An isoleucine sits among glutamates on a helix of this target, a greasy spot in an acidic neighborhood. The target is an interleukin, an immune signaling protein, from Pleuronectoidei, a group of flatfishes.

Target sequence: MEHFIGISFWIATLFICLQAKNIPLEDSSIPLMRRYITCEDPESRFYAPTDVKAECMATALECIEIELKGTVKEECTGKMEYLEQAVEFFEIKRKEKCPAPTTPAACECERWPQESFGKFLDKVESLLQQDASAAAQ

The binder is a minibinder of 91 residues, and its helices 3 and 4 face the site.

Starting design: MLRELLDRRRDEFLEYLREEASEDLYRKQKEFIEEYWERDIEEYLRDKKASKKMFREMRDYFMEVGGLKFAEASRLFLGALKKIKKRYERQ

Predicted structure:
Amino acid sequence: MEHFIGISFWIATLFICLQAKNIPLEDSSIPLMRRYITCEDPESRFYAPTDVKAECMATALECIEIELKGTVKEECTGKMEYLEQAVEFFEIKRKEKCPAPTTPAACECERWPQESFGKFLDKVESLLQQDASAAAQ
Amino acid sequence: MLRELLDRRRDEFLEYLREEASEDLYRKQKEFIEEYWERDIEEYLRDKKASKKMFREMRDYFMEVGGLKFAEASRLFLGALKKIKKRYERQ
Repeated sequence: MEHFIGISFWIATLFICLQAKNIPLEDSSIPLMRRYITCEDPESRFYAPTDVKAECMATALECIEIELKGTVKEECTGKMEYLEQAVEFFEIKRKEKCPAPTTPAACECERWPQESFGKFLDKVESLLQQDASAAAQ
Repeated sequence: MLRELLDRRRDEFLEYLREEASEDLYRKQKEFIEEYWERDIEEYLRDKKASKKMFREMRDYFMEVGGLKFAEASRLFLGALKKIKKRYERQ
């Protein structure tokens, strides 16, 4: 761990900043990501909000956004424009919620299971269906 | 030219951590960086190989060493990247 942190850290700061956003906002892009994005390490795991209570919805959406723009973006390859669309979708969803100033302890991302990319996407899809049902109220 | 860019990015990241992280996390990260920078940079410049799991490794380091929660650790790192990106977009 100590040795890897030094190496990884510096290289990231070099390659930050060249993406222009030109992807139109549509749906979450989950089916497109499932089809066109593959993680290079099949053992990569991602925190997948599961059985999310209503009070945790805003936090769960932020966890998904973070995994997509962090670990998924770095560890997976393919048609990354669909990942960028998904990140934008979740940024908007996060801003639509009125999150509490602090995260309740029961809602912390690391309390949820880590899953393969495919199962992570399954859980994200279920969460969006749950959120859509709540918004109909 | 590349080396100078990397040195500047190192300094910008440390500046960000000094402002946004706990003193203890900043000091530990700074000491680690100062100890290994020359070797790691020379190795990268020779081979052009970098970890494909840098975000995860830094997030986990901030959680383990800095005592940060997942979202806090992630926001700290992503905030550094965003601030550095904005600085260079103005040039």

The isoleucine is the target's I66. Around it lie E62, E67, E74, E75, E108 and E110, along with Y47, C109 and two lysines, K69 and K73. The binder's F70 lies against I66, while its K53, R56, R59, K69 and R75 form salt bridges with target acids. Every structure and every outcome described here is a model's prediction, not a laboratory measurement. Each candidate is compared with the parent sequence, the best design at that point.

## Candidate 1: R75Y

R75, on binder helix 4, forms a salt bridge with the target's E62. What happens when a tyrosine takes its place?

Prediction: predicted binding is improved, and Y75 joins the parent sequence. The new side chain hydrogen-bonds to E62 and rests against E62 and I66, in a somewhat shifted pose. A likely reason is that tyrosine offers I66 an aromatic ring while keeping a polar link to the acid.

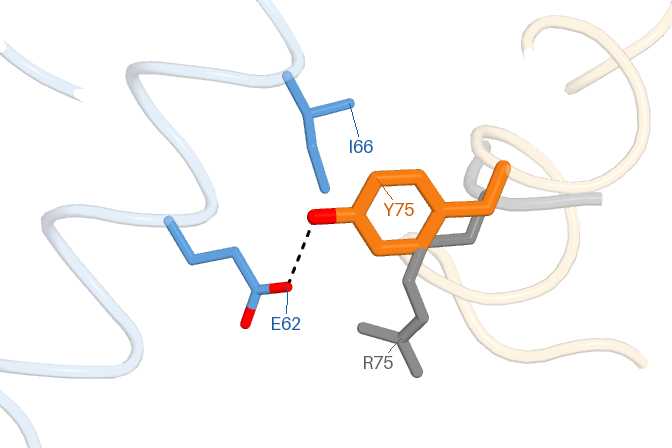
R75Y beside the target's E62 and I66, with the old side chain in gray, the new one in orange and the target's residues in blue. In every panel, a dashed line is a polar contact in that particular model; only those that persist from model to model count as bonds in the text.

## Candidate 2: K53Y, M54N, F70N, Y75N

On helix 3, K53 holds D41 by a salt bridge and touches E75, and M54's backbone hydrogen-bonds to E74. On helix 4, F70 covers Y47, C63, I66, E67 and C109, with a backbone hydrogen bond to E110; Y75 contacts E62 and I66. Can one tyrosine and three asparagines do these jobs?

Prediction: predicted binding is greatly reduced, and the parent sequence stands. The model settles on no trustworthy complex, so there are no new contacts to read. Small, polar asparagines probably offer I66 too little in place of two rings, though four mutations share the result.

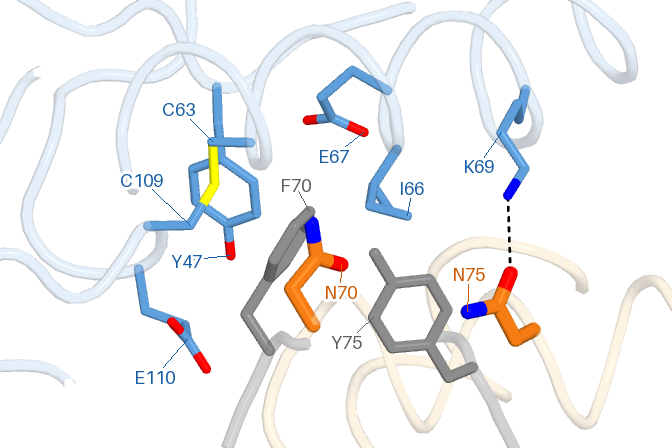
F70N and Y75N near the target's Y47, I66, E67 and C109.

## Candidate 3: F70W

F70 is the binder's broadest contact, reaching Y47, C63, I66, E67 and C109. Is a larger aromatic side chain a good substitute?

Prediction: a large drop. Predicted binding is much reduced, the complex is not modeled with confidence, and F70 stays. This mutation is tested alone, so the loss belongs to it. Tryptophan's extra bulk may be hard to accommodate here.

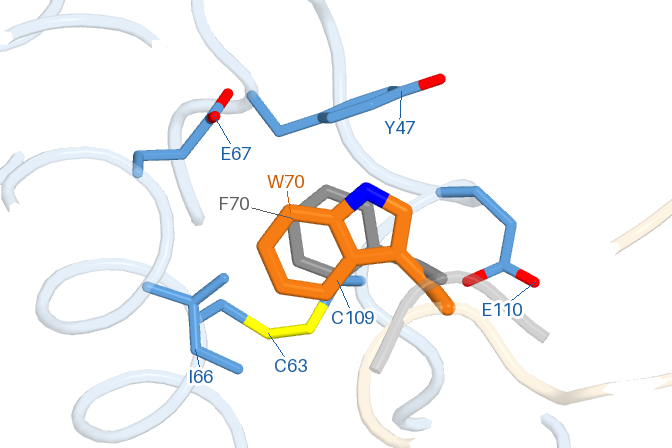
F70W among the target's Y47, C63, I66, E67 and C109.

## Candidate 4: F70K

The same phenylalanine now becomes lysine, with the target's E67 close by. Does a positive charge suit this spot?

Prediction: again, predicted binding is greatly reduced, with no reliable pose, and the parent sequence is kept. The likely cost is the loss of a nonpolar ring against I66, which a nearby acid does not appear to repay.

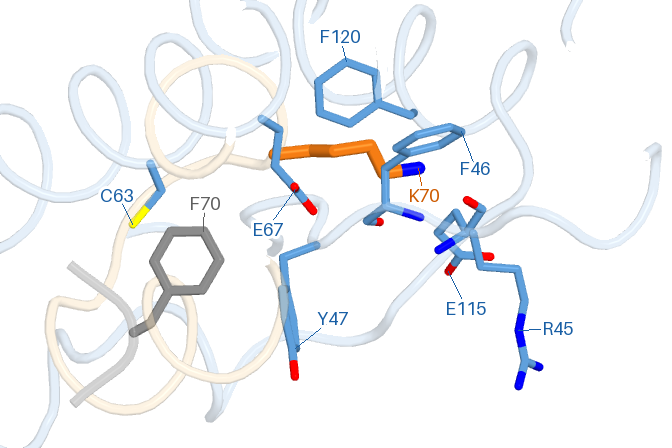
F70K, laid onto the earlier design's pose, near the target's Y47, C63 and E67.

## Candidate 5: Y75D

Y75 hydrogen-bonds to E62 and lies against both E62 and I66. Could a short, acidic side chain serve instead?

Prediction: predicted binding is much reduced, and Y75 remains. No dependable complex emerges. Aspartate loses the ring and probably brings a negative charge toward E62, which is also negative.

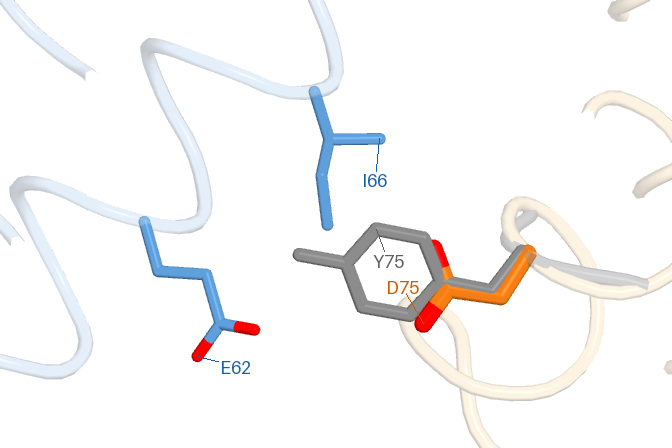
Y75D beside the target's E62 and I66.

## Candidate 6: F55L, R59Y, K69M, F70D

F55 on helix 3 covers G70 and T71, and its backbone hydrogen-bonds to E74. R59 forms a salt bridge with E67, the binder's loop residue K69 does so with E108, and F70 holds its usual central place. What if all four change?

Prediction: predicted binding is reduced by a wide margin, and none of the mutations is carried forward. The pose is too uncertain to give contacts. Two positive charges facing acids are gone and a negative one is added, a plausible cause, but the four effects cannot be separated.

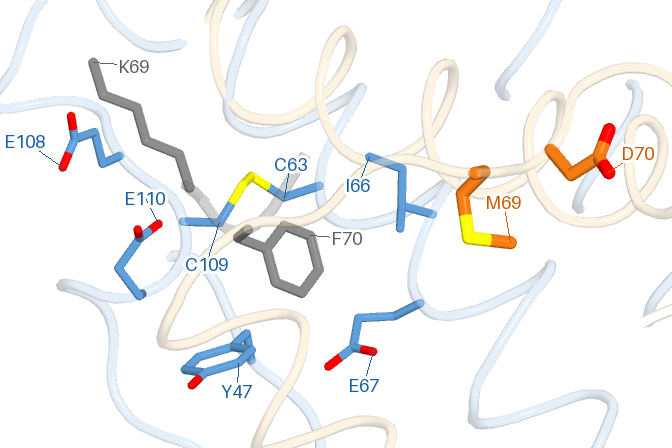
F70D and K69M, laid onto the earlier design's pose, near the target's Y47, I66, E67 and E108.

## Candidate 7: F70Q, A71V, L78S

All three positions are on helix 4. F70 covers the I66 area, A71 only grazes I66, and L78 rests on the target's K69. How does this mix of polar and nonpolar replacements fare?

Prediction: predicted binding is far lower, so the parent sequence is unchanged. Once more the model gives no firm complex. Losing nonpolar surface at 70 and 78 may be the problem, although no single mutation can be blamed.

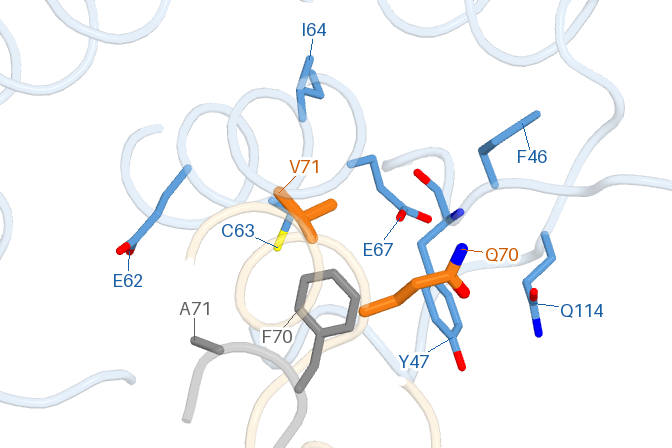
F70Q and A71V, laid onto the earlier design's pose, near the target's Y47, E62, C63 and E67.

## Candidate 8: M63R

M63, on helix 3, lies against the target's E110. Would arginine, able in principle to pair with that acid, be an upgrade?

Prediction: predicted binding is greatly reduced by this one mutation, and M63 stays. No confident pose shows why. Perhaps a long, charged side chain fits poorly where a flexible nonpolar one sat.

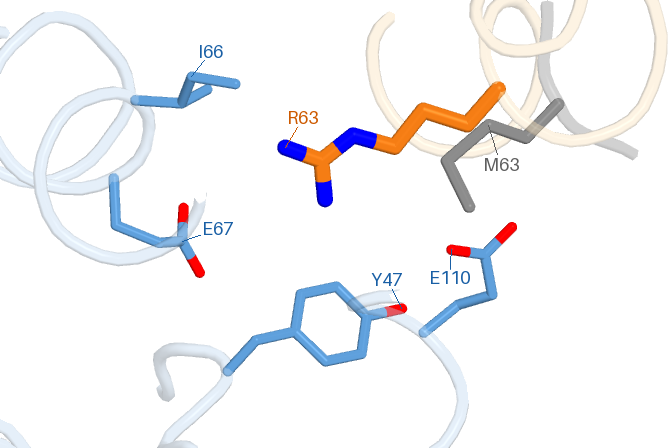
M63R, laid onto the earlier design's pose, near the target's I66, E67 and E110.

## Candidate 9: F55Y, A71R, F77M, L78I

F55 covers G70 and T71, A71 grazes I66, F77 has no lasting target contact, and L78 rests on K69. What do these four mutations do together?

Prediction: predicted binding is improved, and all four enter the parent sequence. R71 forms salt bridges with E62 and E108, hydrogen-bonds to T103, and lies against I66 and C109. Y55 keeps G70 and T71 and adds E74; I78 adds G70. Elsewhere, R59 gains a hydrogen bond to T71, while M54 loses its backbone bond to E74. R71's positive charge between two acids is the likeliest contributor, but the mutations are not tested separately.

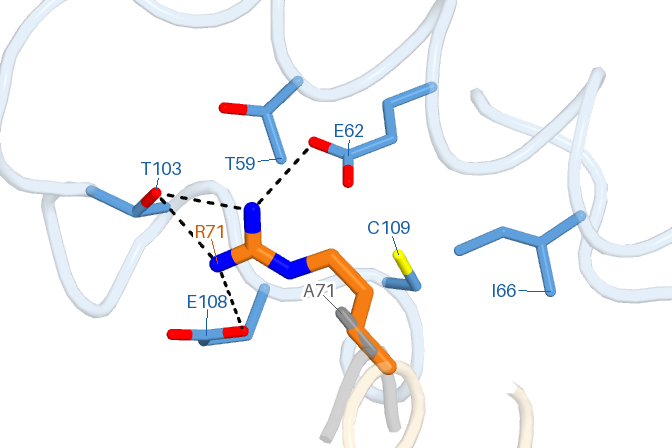
A71R among the target's E62, I66, T103, E108 and C109.

## Candidate 10: E12L, Y61Q, L81V

E12 on helix 1 and Y61 on helix 3 have no lasting target contact; L81 on helix 4 rests against E74. Can mutations mostly away from the interface matter?

Prediction: predicted binding is improved, and the three mutations are kept. V81 still rests against E74, and the other two still touch nothing on the target. The contacts do not explain the gain.

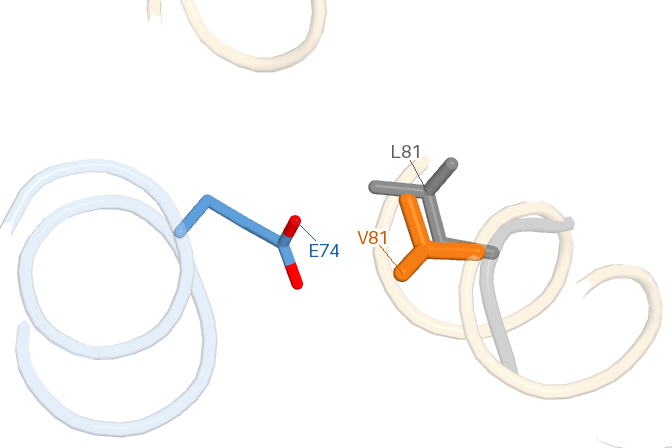
L81V beside the target's E74.

## Candidate 11: R59Y, F70H, K85R

R59 pairs with E67 and hydrogen-bonds to T71, F70 now also touches E110, and K85 on helix 4 forms a salt bridge with E74. Do these closer relatives and one swap hold the site?

Prediction: predicted binding is greatly reduced, and the parent sequence stays. H70 keeps most of F70's contacts and hydrogen-bonds to E67, and R85 keeps E74 but sits near the like-charged K73. Y59 merely brushes Y47, and K53 loses its salt bridges with D41 and E43. Fewer charge pairs with the acids may explain the drop, though the mutations came together.

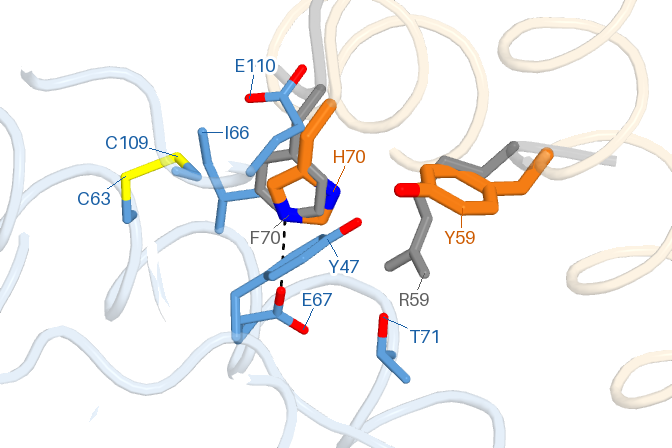
F70H and R59Y near the target's Y47, I66, E67 and T71.

## Candidate 12: K48S

K48 is in a binder loop with no lasting target contact. Does replacing it with serine make any difference?

Prediction: predicted binding is reduced, plainly but less severely than in the large drops above, and K48 stays. S48 touches nothing on the target either, while R56's side chain gains a hydrogen bond to the backbone of E43. The contacts offer no explanation.

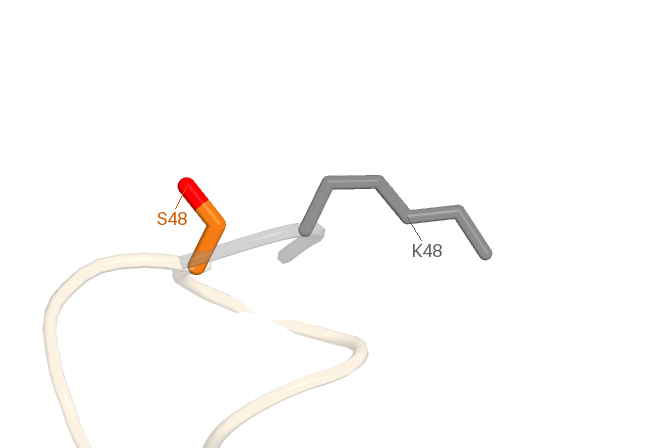
K48S, with the old binder laid onto the new pose and no target residue close enough to be drawn.

## Candidate 13: Y55I, R59E, R71V, K85M

Y55 covers G70, T71 and E74; R59, R71 and K85 form salt bridges with E67, with E62 and E108, and with E74. What if the ring and all three positive charges go?

Prediction: predicted binding falls far below the parent sequence, which is retained. No trustworthy pose appears. Removing three positive charges from an acidic site is the probable cause, without showing which matters most.

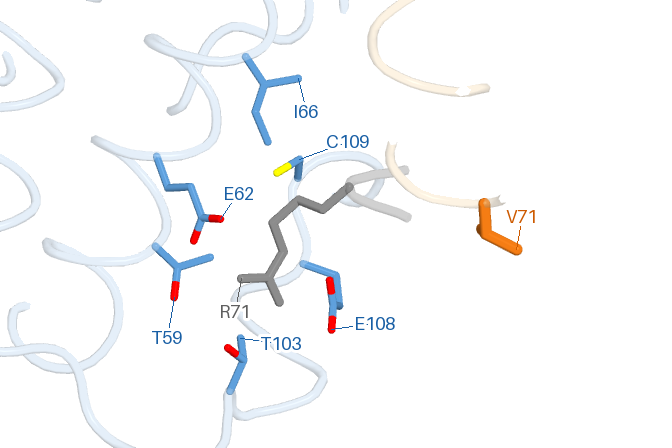
R71V, laid onto the earlier design's pose, near the target's E62, I66, T103 and E108.

## Candidate 14: Y55R, M63E, F70P

Y55 lies over G70, T71 and E74, M63 over E110, and F70 over the I66 area. Can arginine, glutamate and proline replace them?

Prediction: predicted binding is greatly reduced, and nothing is carried forward. The model finds no convincing complex. Proline tends to disrupt helices, a likely difficulty on helix 4, but the other two mutations may also contribute.

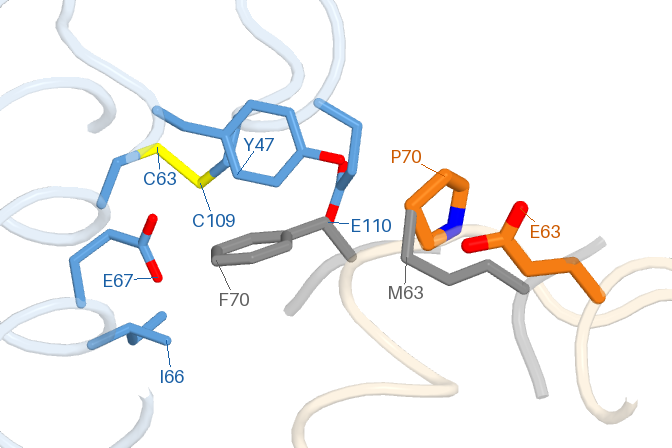
F70P and M63E near the target's Y47, I66, E67 and E110.

## Candidate 15: F70V, R71F, S74Q, Y75F

F70 and R71 hold their broad contacts, S74 just grazes I66, and Y75 pairs a hydrogen bond to E62 with contact on I66. Does a more nonpolar helix 4 do better?

Prediction: predicted binding is much reduced, so the parent sequence remains. V70 keeps only Y47 and C109. F71 covers I66 and its neighbors but has no salt bridges, F75 loses the bond to E62, and Q74 gains hydrogen bonds to E67 and T71. Trading charge and polarity for grease probably costs more than it returns beside these acids.

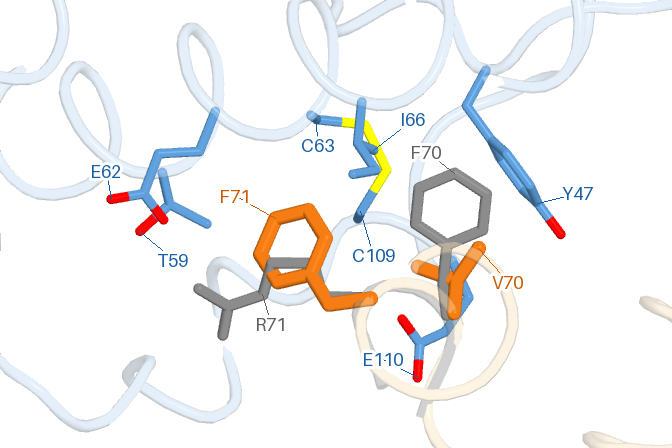
R71F and F70V among the target's Y47, E62, I66 and C109.

## Candidate 16: D7E, D24E, I33A, E89A

D7 is on helix 1, D24 and I33 are on helix 2, and E89 is in the tail. None has a lasting target contact. Do four such mutations register at all?

Prediction: predicted binding is improved, and all four join the parent sequence. The new residues touch nothing on the target, and I78 even loses its contact with G70. The interface does not account for the gain.

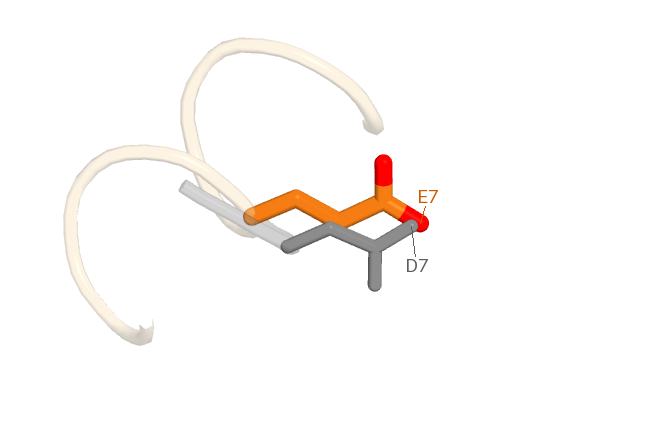
D7E, with no target residue close enough to be drawn.

## Candidate 17: R59S, F70W, R71Y

R59 serves E67 and T71, F70 the I66 area, and R71 both E62 and E108. Can tryptophan at 70 work when its neighbors change too?

Prediction: predicted binding is greatly reduced, and the parent sequence is kept. W70 retains all of F70's contacts and adds C63, yet S59 touches nothing, Y71 only skims I66, and K53 loses D41. The missing salt bridges are a likely cause, though the mutations are not separated.

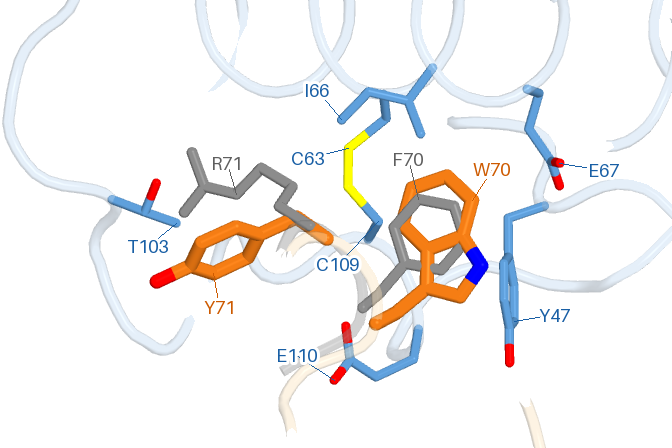
F70W and R71Y near the target's Y47, I66, E67 and T103.

## Candidate 18: R71N, S74L, Y75N

R71 bridges E62 and E108, S74 grazes I66, and Y75 touches E62 and I66. Do two asparagines and a leucine keep this face of helix 4 working?

Prediction: predicted binding is far lower, and the parent sequence is unchanged. No reliable pose is found. Asparagine carries no charge to pair with the acids, a probable weakness at 71, but the three mutations act together.

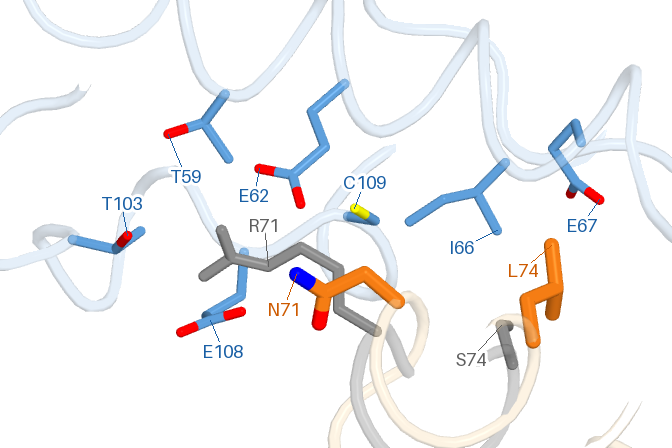
R71N and S74L, laid onto the earlier design's pose, near the target's E62, I66, T103 and E108.

## What this target wants from a binder

The best design overall is candidate 16, which carries every mutation kept along the way. Its predicted binding is far better than the starting design's.

Final design: MLRELLERRRDLFLEYLREEASEELYRKQKEFAEEYWERDIEEYLRDKKASKKMYREMRDQFMEVGGLKFREASYLMIGAVKKIKKRYARQ

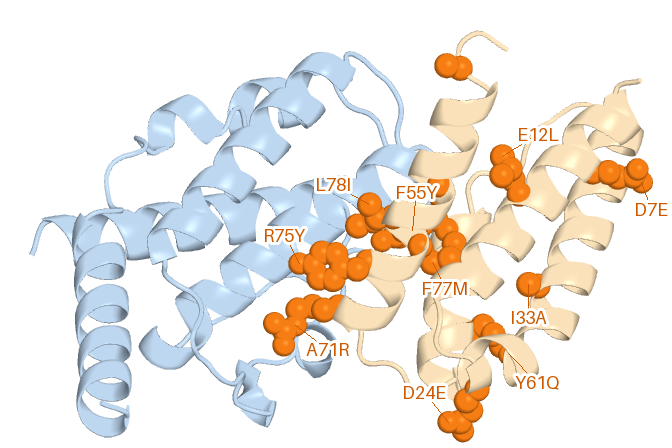
The whole final complex, with the target in pale blue, the binder in pale orange and the side chains that differ from the start as orange spheres.

The predictions favor a nonpolar, aromatic center framed by positive charge. At position 70 they favor phenylalanine: tryptophan and lysine each fail alone, and every other replacement appears in a losing combination. Keeping contacts is not enough, since histidine and tryptophan can keep most of them and still lose.

Position 75 favors tyrosine, which joins a ring to a polar group. Aspartate fails there alone; asparagine and phenylalanine fail only in company. Position 71 seems to want arginine, between E62 and E108, though it arrived with three other mutations and its replacements were never tested alone. Arginine at 59, facing E67, has similar support.

Position 55 appears to suit an aromatic side chain, and 63 favors methionine over arginine. Lysines at 53, 69 and 85 match nearby acids, but the evidence for each comes from combinations.

What to avoid is added negative charge facing the target's glutamates, and small polar side chains where I66 needs cover. Finally, K48 and the helpful mutations far from the interface are a caution: predicted binding can shift for reasons the contacts do not show.